The chemical problem at this site is one of mixed character: strands bearing aromatic and aliphatic side chains lie beside loops bearing carboxylates, so a binder has to cover nonpolar surface while accommodating negative charge. The target is a TIGR03943 family putative permease subunit from an unclassified Curtobacterium, possibly a single domain of it, and the binder is a 119-residue nanobody. All structures and binding effects described here are computed from modelled interfaces rather than measured.

Target sequence: MGSASLSDATGAGAPVSLLGSESVDTSGYGVKDWAALIRQSTDTTALVGRELTLTGFVVPGSDDTFTLTRFVVSCCAVDAQPVGIGVTTDGTPPPENQWVRVEGALAANPDTSSDARLVIRAATVTRVGQPSDPYEY

Starting nanobody: QVQLAETGGGLVQPGGARTLSCAASESSIKFVKMGWYRQAPGKPRELVAEILNTRITRYGDSLKGRFTISRDNAANTVNLQMNNLAPEDTALYYCNAMYMRLPRVYDYWGQGTQVTVSS

Predicted starting complex, target first:
């Protein structure tokens, strides 16, 4: 009989302390960094409306959603860990495994049954090629 | 409820080859990553190879060139072709698969299949 474990894809690795109302420079943030910021924030409503541009690949969600996903490689784990942020769009989500650039803003998750507090409300979703370095660090 | 079943282990002579296979019990789950890890006696578990749903592969540093990972997403199987085996490759080989459904990540492991390289 094999084993299984459960972890949280909204943040990977050791979180930076982002509690409270501290202003954070998010230029240069990847999927990992935004997911960690969201996970560690005590008041996620303060993050609503923040604009972001991120690149990752598509993991399908519900009819009008997907997860924008990257893998993180760190010195502290032998295997790469997935991180992701949910994305809502007006149109048909891109196909599974498609690399995309998402431009949009953080918004409260309209699915009130979900444990994920924020999603990206996408203004644009652009299909792109796989990056030369597909990992985040 | 997902179970991973490894096959293909056993005794092999030095210089030999072997293919390990791993199948997931649940064919409808779309894993974001599958992989192989190994643990030799007295040593920590180490990455052998991983393959993402996007077909990107990563190999353990000491294993490059001899081992090849592949996956069949429709069958939810992952294979490891091992060539030019040496006694140092003797280990229990574990299959791994990850499924992501935000905010959760489900990390599944098989019970392992033994590969023993001896003359």

Numbering runs sequentially along each chain, with no antibody scheme. Edits always belong to the binder, and each candidate is compared with the parent sequence, the best design up to that point.

The first candidate changes CDR3 by V105K, with no net effect on predicted binding. Valine forms a backbone hydrogen bond with target S7 and lies against target A9 and P82. Lysine keeps only P82 of these but hydrogen-bonds to target Q81, while binder Y37 gains a bond to target D79. The gains may offset the losses, and the edit is not kept.

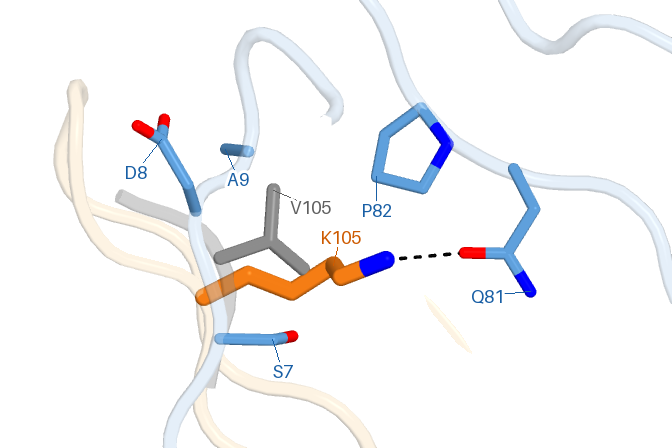
V105K, with the old side chain in gray, the new one in orange, and target residues including S7, A9, Q81 and P82 in blue. Throughout, dashed lines are the polar contacts of just the one model drawn; the description keeps to bonds found in a majority of the models.

In the model, T54D in CDR2 renders the binder stickier toward the target. Threonine rests on target F57 and N97. Aspartate instead accepts a hydrogen bond from N97, and neighboring binder N53 takes up contact with F57. A polar bond added while the ring stays covered plausibly explains the gain. This candidate becomes the parent sequence.

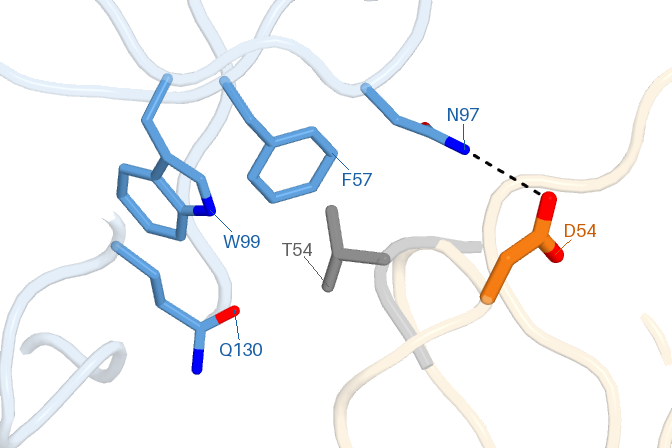
T54D with target F57, N97, W99 and Q130.

Together, L102R and V105I in CDR3 make the binder a worse predicted partner. L102 lies across target T67, G84 and I85, whereas arginine hydrogen-bonds to T67 and touches G86. I105 retains target P82 but loses A9 and the backbone bond to S7. Binder V32, P103 and Y108 also shed contacts, suggesting a wider loosening that cannot be assigned to either edit. Both are dropped.

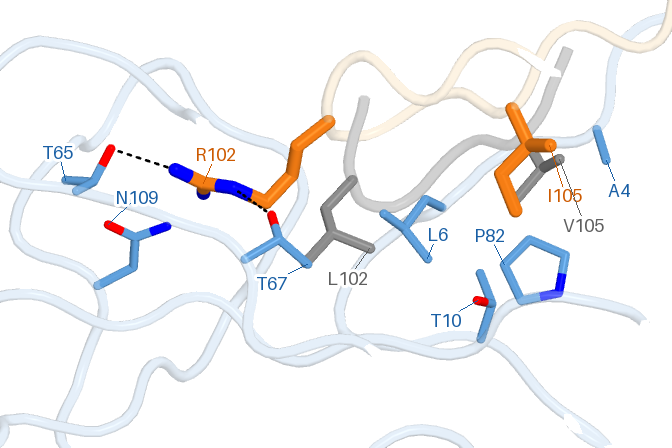
L102R and V105I with target residues including L6, T10, T67 and P82.

R58M in CDR2 with M100N in CDR3 is flagged for a possible large loss of affinity. In the parent sequence, R58 leans on target Y135, and M100 spreads over target A9, V59, T67, T69 and P82. The candidate yields no reliable bound structure. A short polar amide seems ill suited to the patch that methionine covers, although the edits are not separated. Neither is kept.

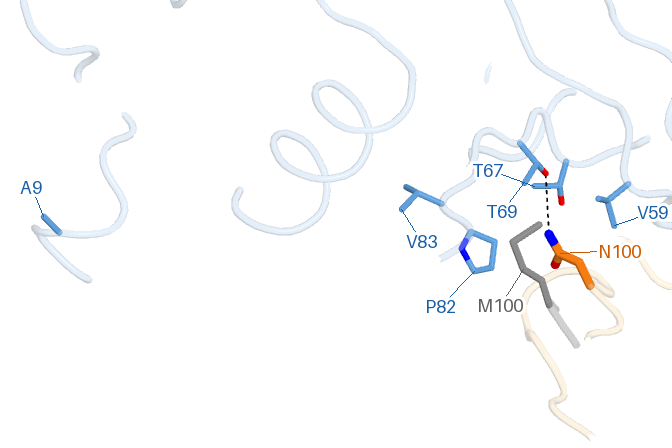
M100N with target A9, V59, T67, T69, P82 and V83.

By the model's reckoning, the variant with V32L in CDR1 and Y106D in CDR3 is a much weaker binder than the parent sequence. V32 normally sits against target F71 and P82, and Y106 against target L6. The variant cannot be placed with confidence. Leucine may crowd the first site, or aspartate may be a poor neighbor for the nonpolar L6. The pair is discarded.

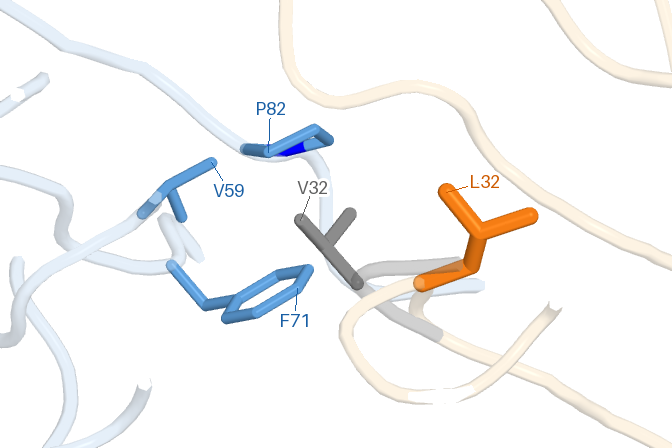
V32L, laid onto the earlier design's pose, with target V59, F71 and P82.

CDR3 is changed by M98N alone, and severe impairment of predicted binding follows. Methionine contacts target P82, while the asparagine variant has no dependable pose. The proline ring offers an amide side chain no hydrogen-bonding partner, so the position probably needs nonpolar bulk. M98 stays.

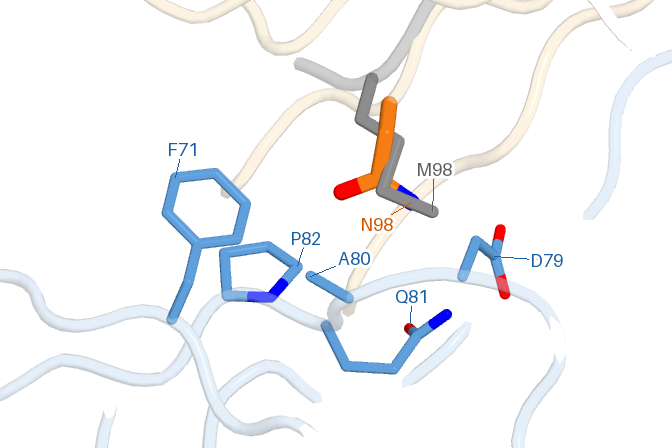
M98N, laid onto the earlier design's pose, with target F71, Q81 and P82.

N53D in CDR2 leaves the modelled binder far less sticky. Asparagine lies on target F57 and N97 and hydrogen-bonds to the latter; aspartate merely grazes N97. Binder D54 loses its own bond to N97, and binder V32 leaves target P82. Removing a hydrogen-bond donor and placing two carboxylates side by side may unsettle the loop. The parent sequence stands.

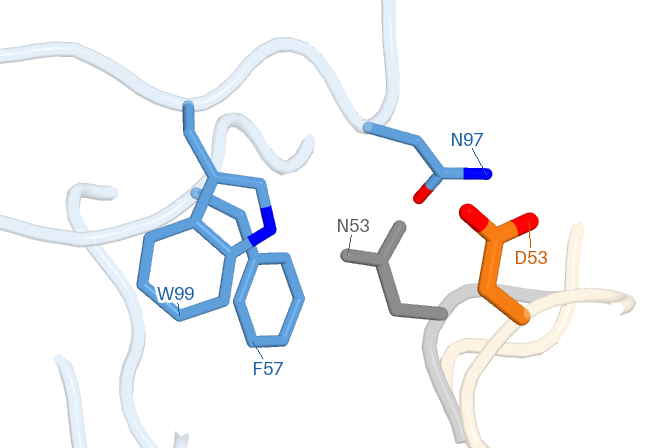
N53D with target F57, N97 and W99.

M100I in CDR3 is predicted to make the nanobody bind worse. Isoleucine keeps target V59 and P82 but no longer reaches A9, T67 or T69. Some new contacts form elsewhere, yet the salt bridges from binder K30 and K33 to target E96 and D79 disappear. Nonpolar character alone appears insufficient, and methionine's length and flexibility probably matter. The edit is set aside.

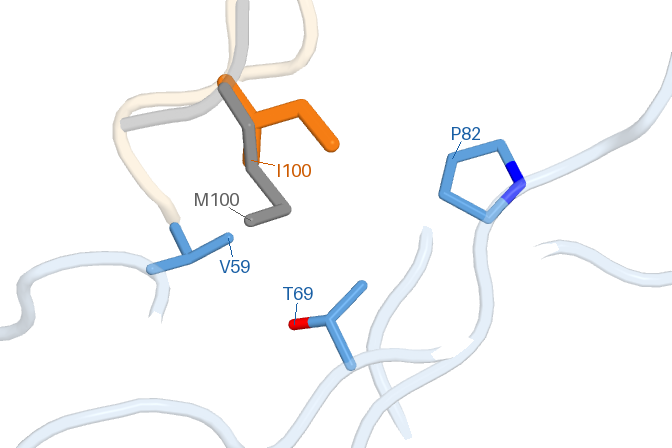
M100I, with the old binder laid onto the new pose, beside target V59, T69 and P82.

D54H in CDR2 carries a flag for possible affinity loss. Aspartate's hydrogen bond to target N97 goes, and histidine finds no lasting contact in exchange. Losing an interaction without replacing it is the simplest explanation, and D54 remains in the parent sequence.

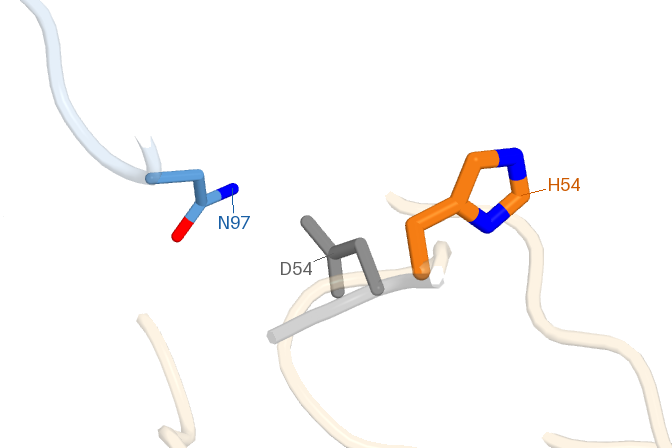
D54H with target N97.

Combining V32F in CDR1 with D107G in CDR3 gives a far weaker binder by the model's estimate. In the parent sequence, V32 meets target F71 and P82, and D107 pairs its backbone with target S5 while sitting near the like charge of target D79. No trustworthy complex emerges. Glycine removes that charge but may slacken the paired backbone, and phenylalanine may be too large. Both enlargements of V32 come with a second edit, so crowding remains a conjecture. Neither edit is carried forward.

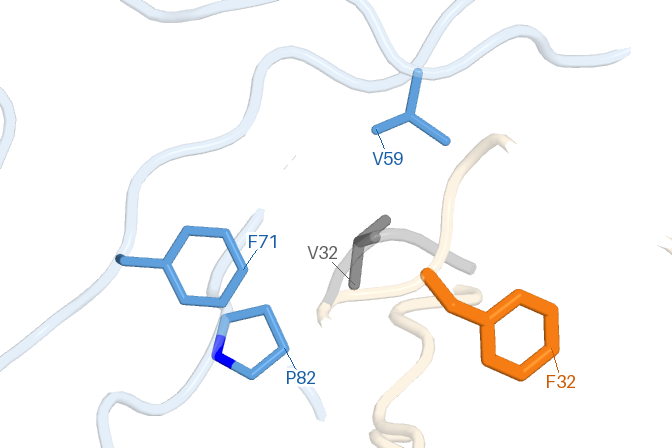
V32F, laid onto the earlier design's pose, with target V59, F71 and P82.

The edit L102N in CDR3 brings an enhancement of computed binding. Asparagine preserves leucine's contacts with target T67 and I85, loses G84 and adds no hydrogen bond. The contacts do not explain the gain, though a compact polar residue may suit a partly exposed loop position. The parent sequence now carries D54 and N102.

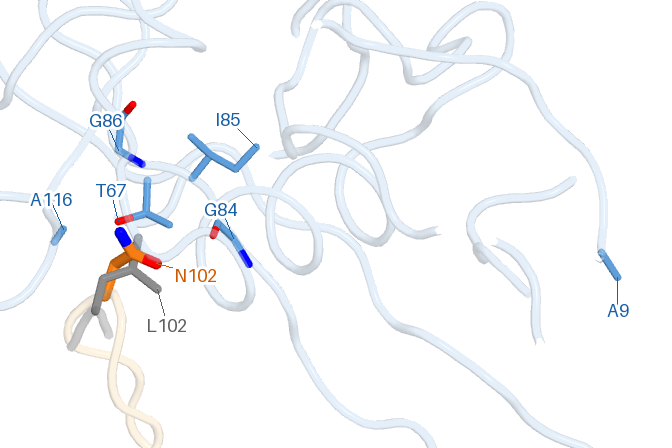
L102N with target T67, G84, I85 and G86.

R58Y in CDR2 renders the binder no more or less sticky in the prediction. Arginine here bonds to the backbone of target V78 and touches Y135, while tyrosine settles against target A77 and V78. Binder M100 gains contact with target P82 and V83, and binder E50 loses target D79 and A80. The exchange appears roughly even, and R58 is retained.

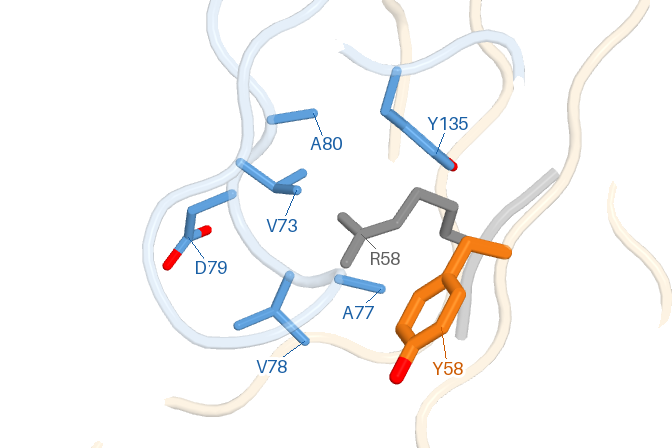
R58Y with target A77, V78, D79, A80 and Y135.

With N53R and R58F in CDR2, the nanobody is expected to bind much worse. R53 forms a salt bridge with target E96 and still touches N97, but gives up F57. F58 keeps target Y135 without the bond to the V78 backbone. Binder V32, K33 and Y37 lose contacts too. Because tyrosine is tolerated at 58, suspicion falls on R53, though neither edit is isolated. Both are dropped.

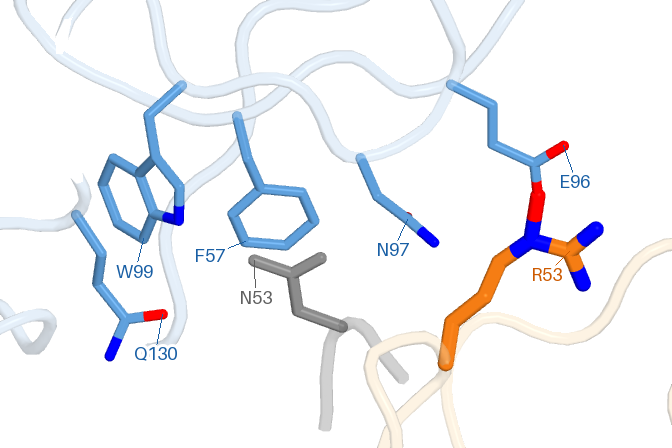
N53R with target F57, E96, N97 and W99.

R104S in CDR3 is flagged as probably neutral for predicted affinity. Arginine's salt bridge with target D115 is lost, and serine makes no persistent contact. The ion pair seems to contribute little, perhaps because water competes for both charges. The parent sequence is unchanged.

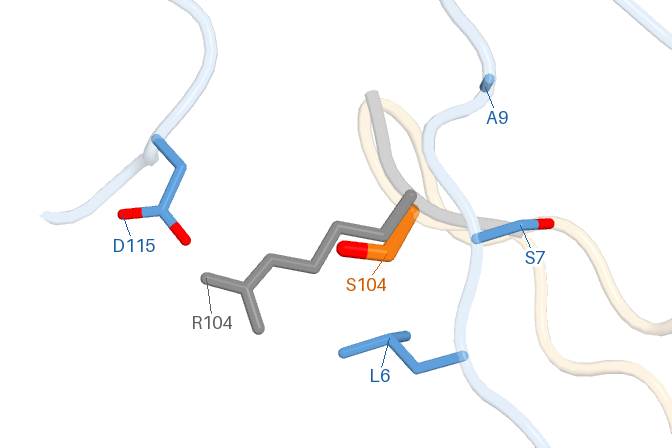
R104S with target L6, S7, A9 and D115.

The model rates the CDR3 variant M98F about as good a binder as the parent sequence. Phenylalanine keeps methionine's contact with target P82 and adds Q81, while binder M100 gains target P82 and V83. Set beside M98N, this suggests that nonpolar character matters here more than exact shape. The edit is not adopted.

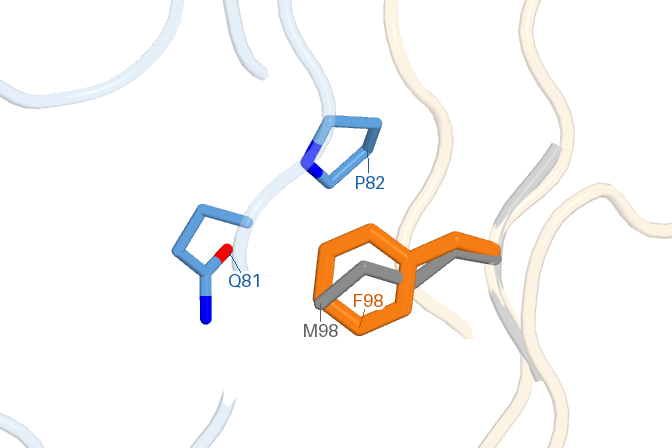
M98F with target Q81 and P82.

CDR2 is changed by D54I and R55G, and what follows is enhanced predicted binding. Isoleucine trades the hydrogen bond to target N97 for packing among target F57, F71, W99 and P134, while binder N53 regains a bond to N97. Neither arginine nor glycine at 55 holds a steady contact. Burial against the rings is a plausible source of the gain, but glycine may help the loop turn, so the credit stays with the pair. Both enter the parent sequence.

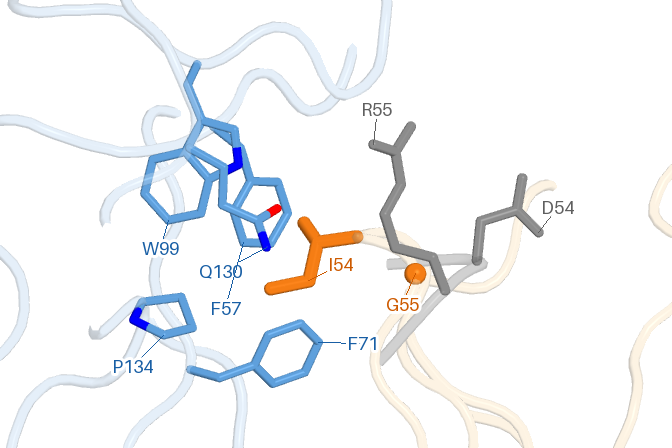
D54I and R55G, with the old binder laid onto the new pose, beside target F57, F71, W99 and P134.

P103G in CDR3 leaves computed stickiness essentially unchanged. Proline makes a backbone hydrogen bond with target A9 and touches D115 and A116, whereas glycine bonds through its backbone to target T67. Binder L52 and I56 lose target Y135, and binder N102 loses T67. The loop tip apparently tolerates another arrangement, and the edit is not kept.

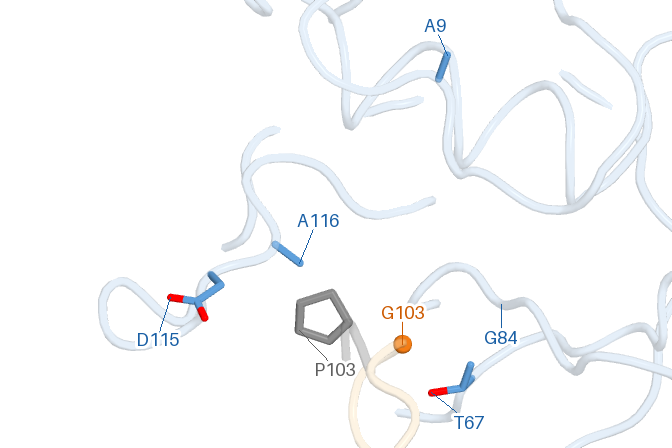
P103G with target A9, T67, D115 and A116.

The best design overall differs from the start by T54I, R55G and L102N. It is predicted to bind far better than the starting nanobody, and its interface is modelled with confidence.

Final sequence: QVQLAETGGGLVQPGGARTLSCAASESSIKFVKMGWYRQAPGKPRELVAEILNIGITRYGDSLKGRFTISRDNAANTVNLQMNNLAPEDTALYYCNAMYMRNPRVYDYWGQGTQVTVSS

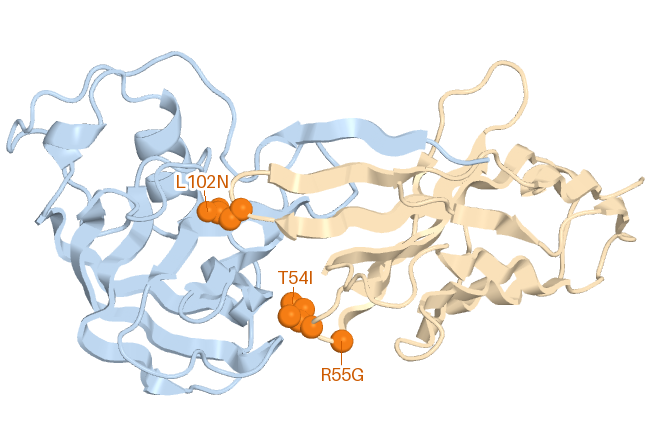
The final complex, with the target in pale blue, the binder in pale orange and the side chains that differ from the start as orange spheres.

The predictions favor a binder that covers the target's nonpolar strand surface with well-fitted side chains. That means methionine or phenylalanine at binder 98 against target P82, and a long, flexible methionine at 100 across target V59, T67 and T69. Valine at 32 remains the safest choice beside target F71 and P82. In CDR2, the preferred arrangement is a neutral asparagine at 53 bonded to target N97, then isoleucine at 54 among target F57, F71, W99 and P134, with glycine at 55.

Around this core, the best model pairs the backbone of binder 103, 105, 107 and 109 with the target's N-terminal stretch, and answers target E96 and D79 with binder K30 and K33, although the lysines themselves are untested. Asparagine is preferred to leucine at 102, while 58, 103, 104 and 105 each accept a substitution with little predicted effect. The predictions argue against a small polar residue at 98, a shorter side chain at 100, aspartate at 53 and histidine at 54. Less certainly, because the evidence comes from paired edits, they also disfavor arginine at 53 or 102 and added bulk at 32.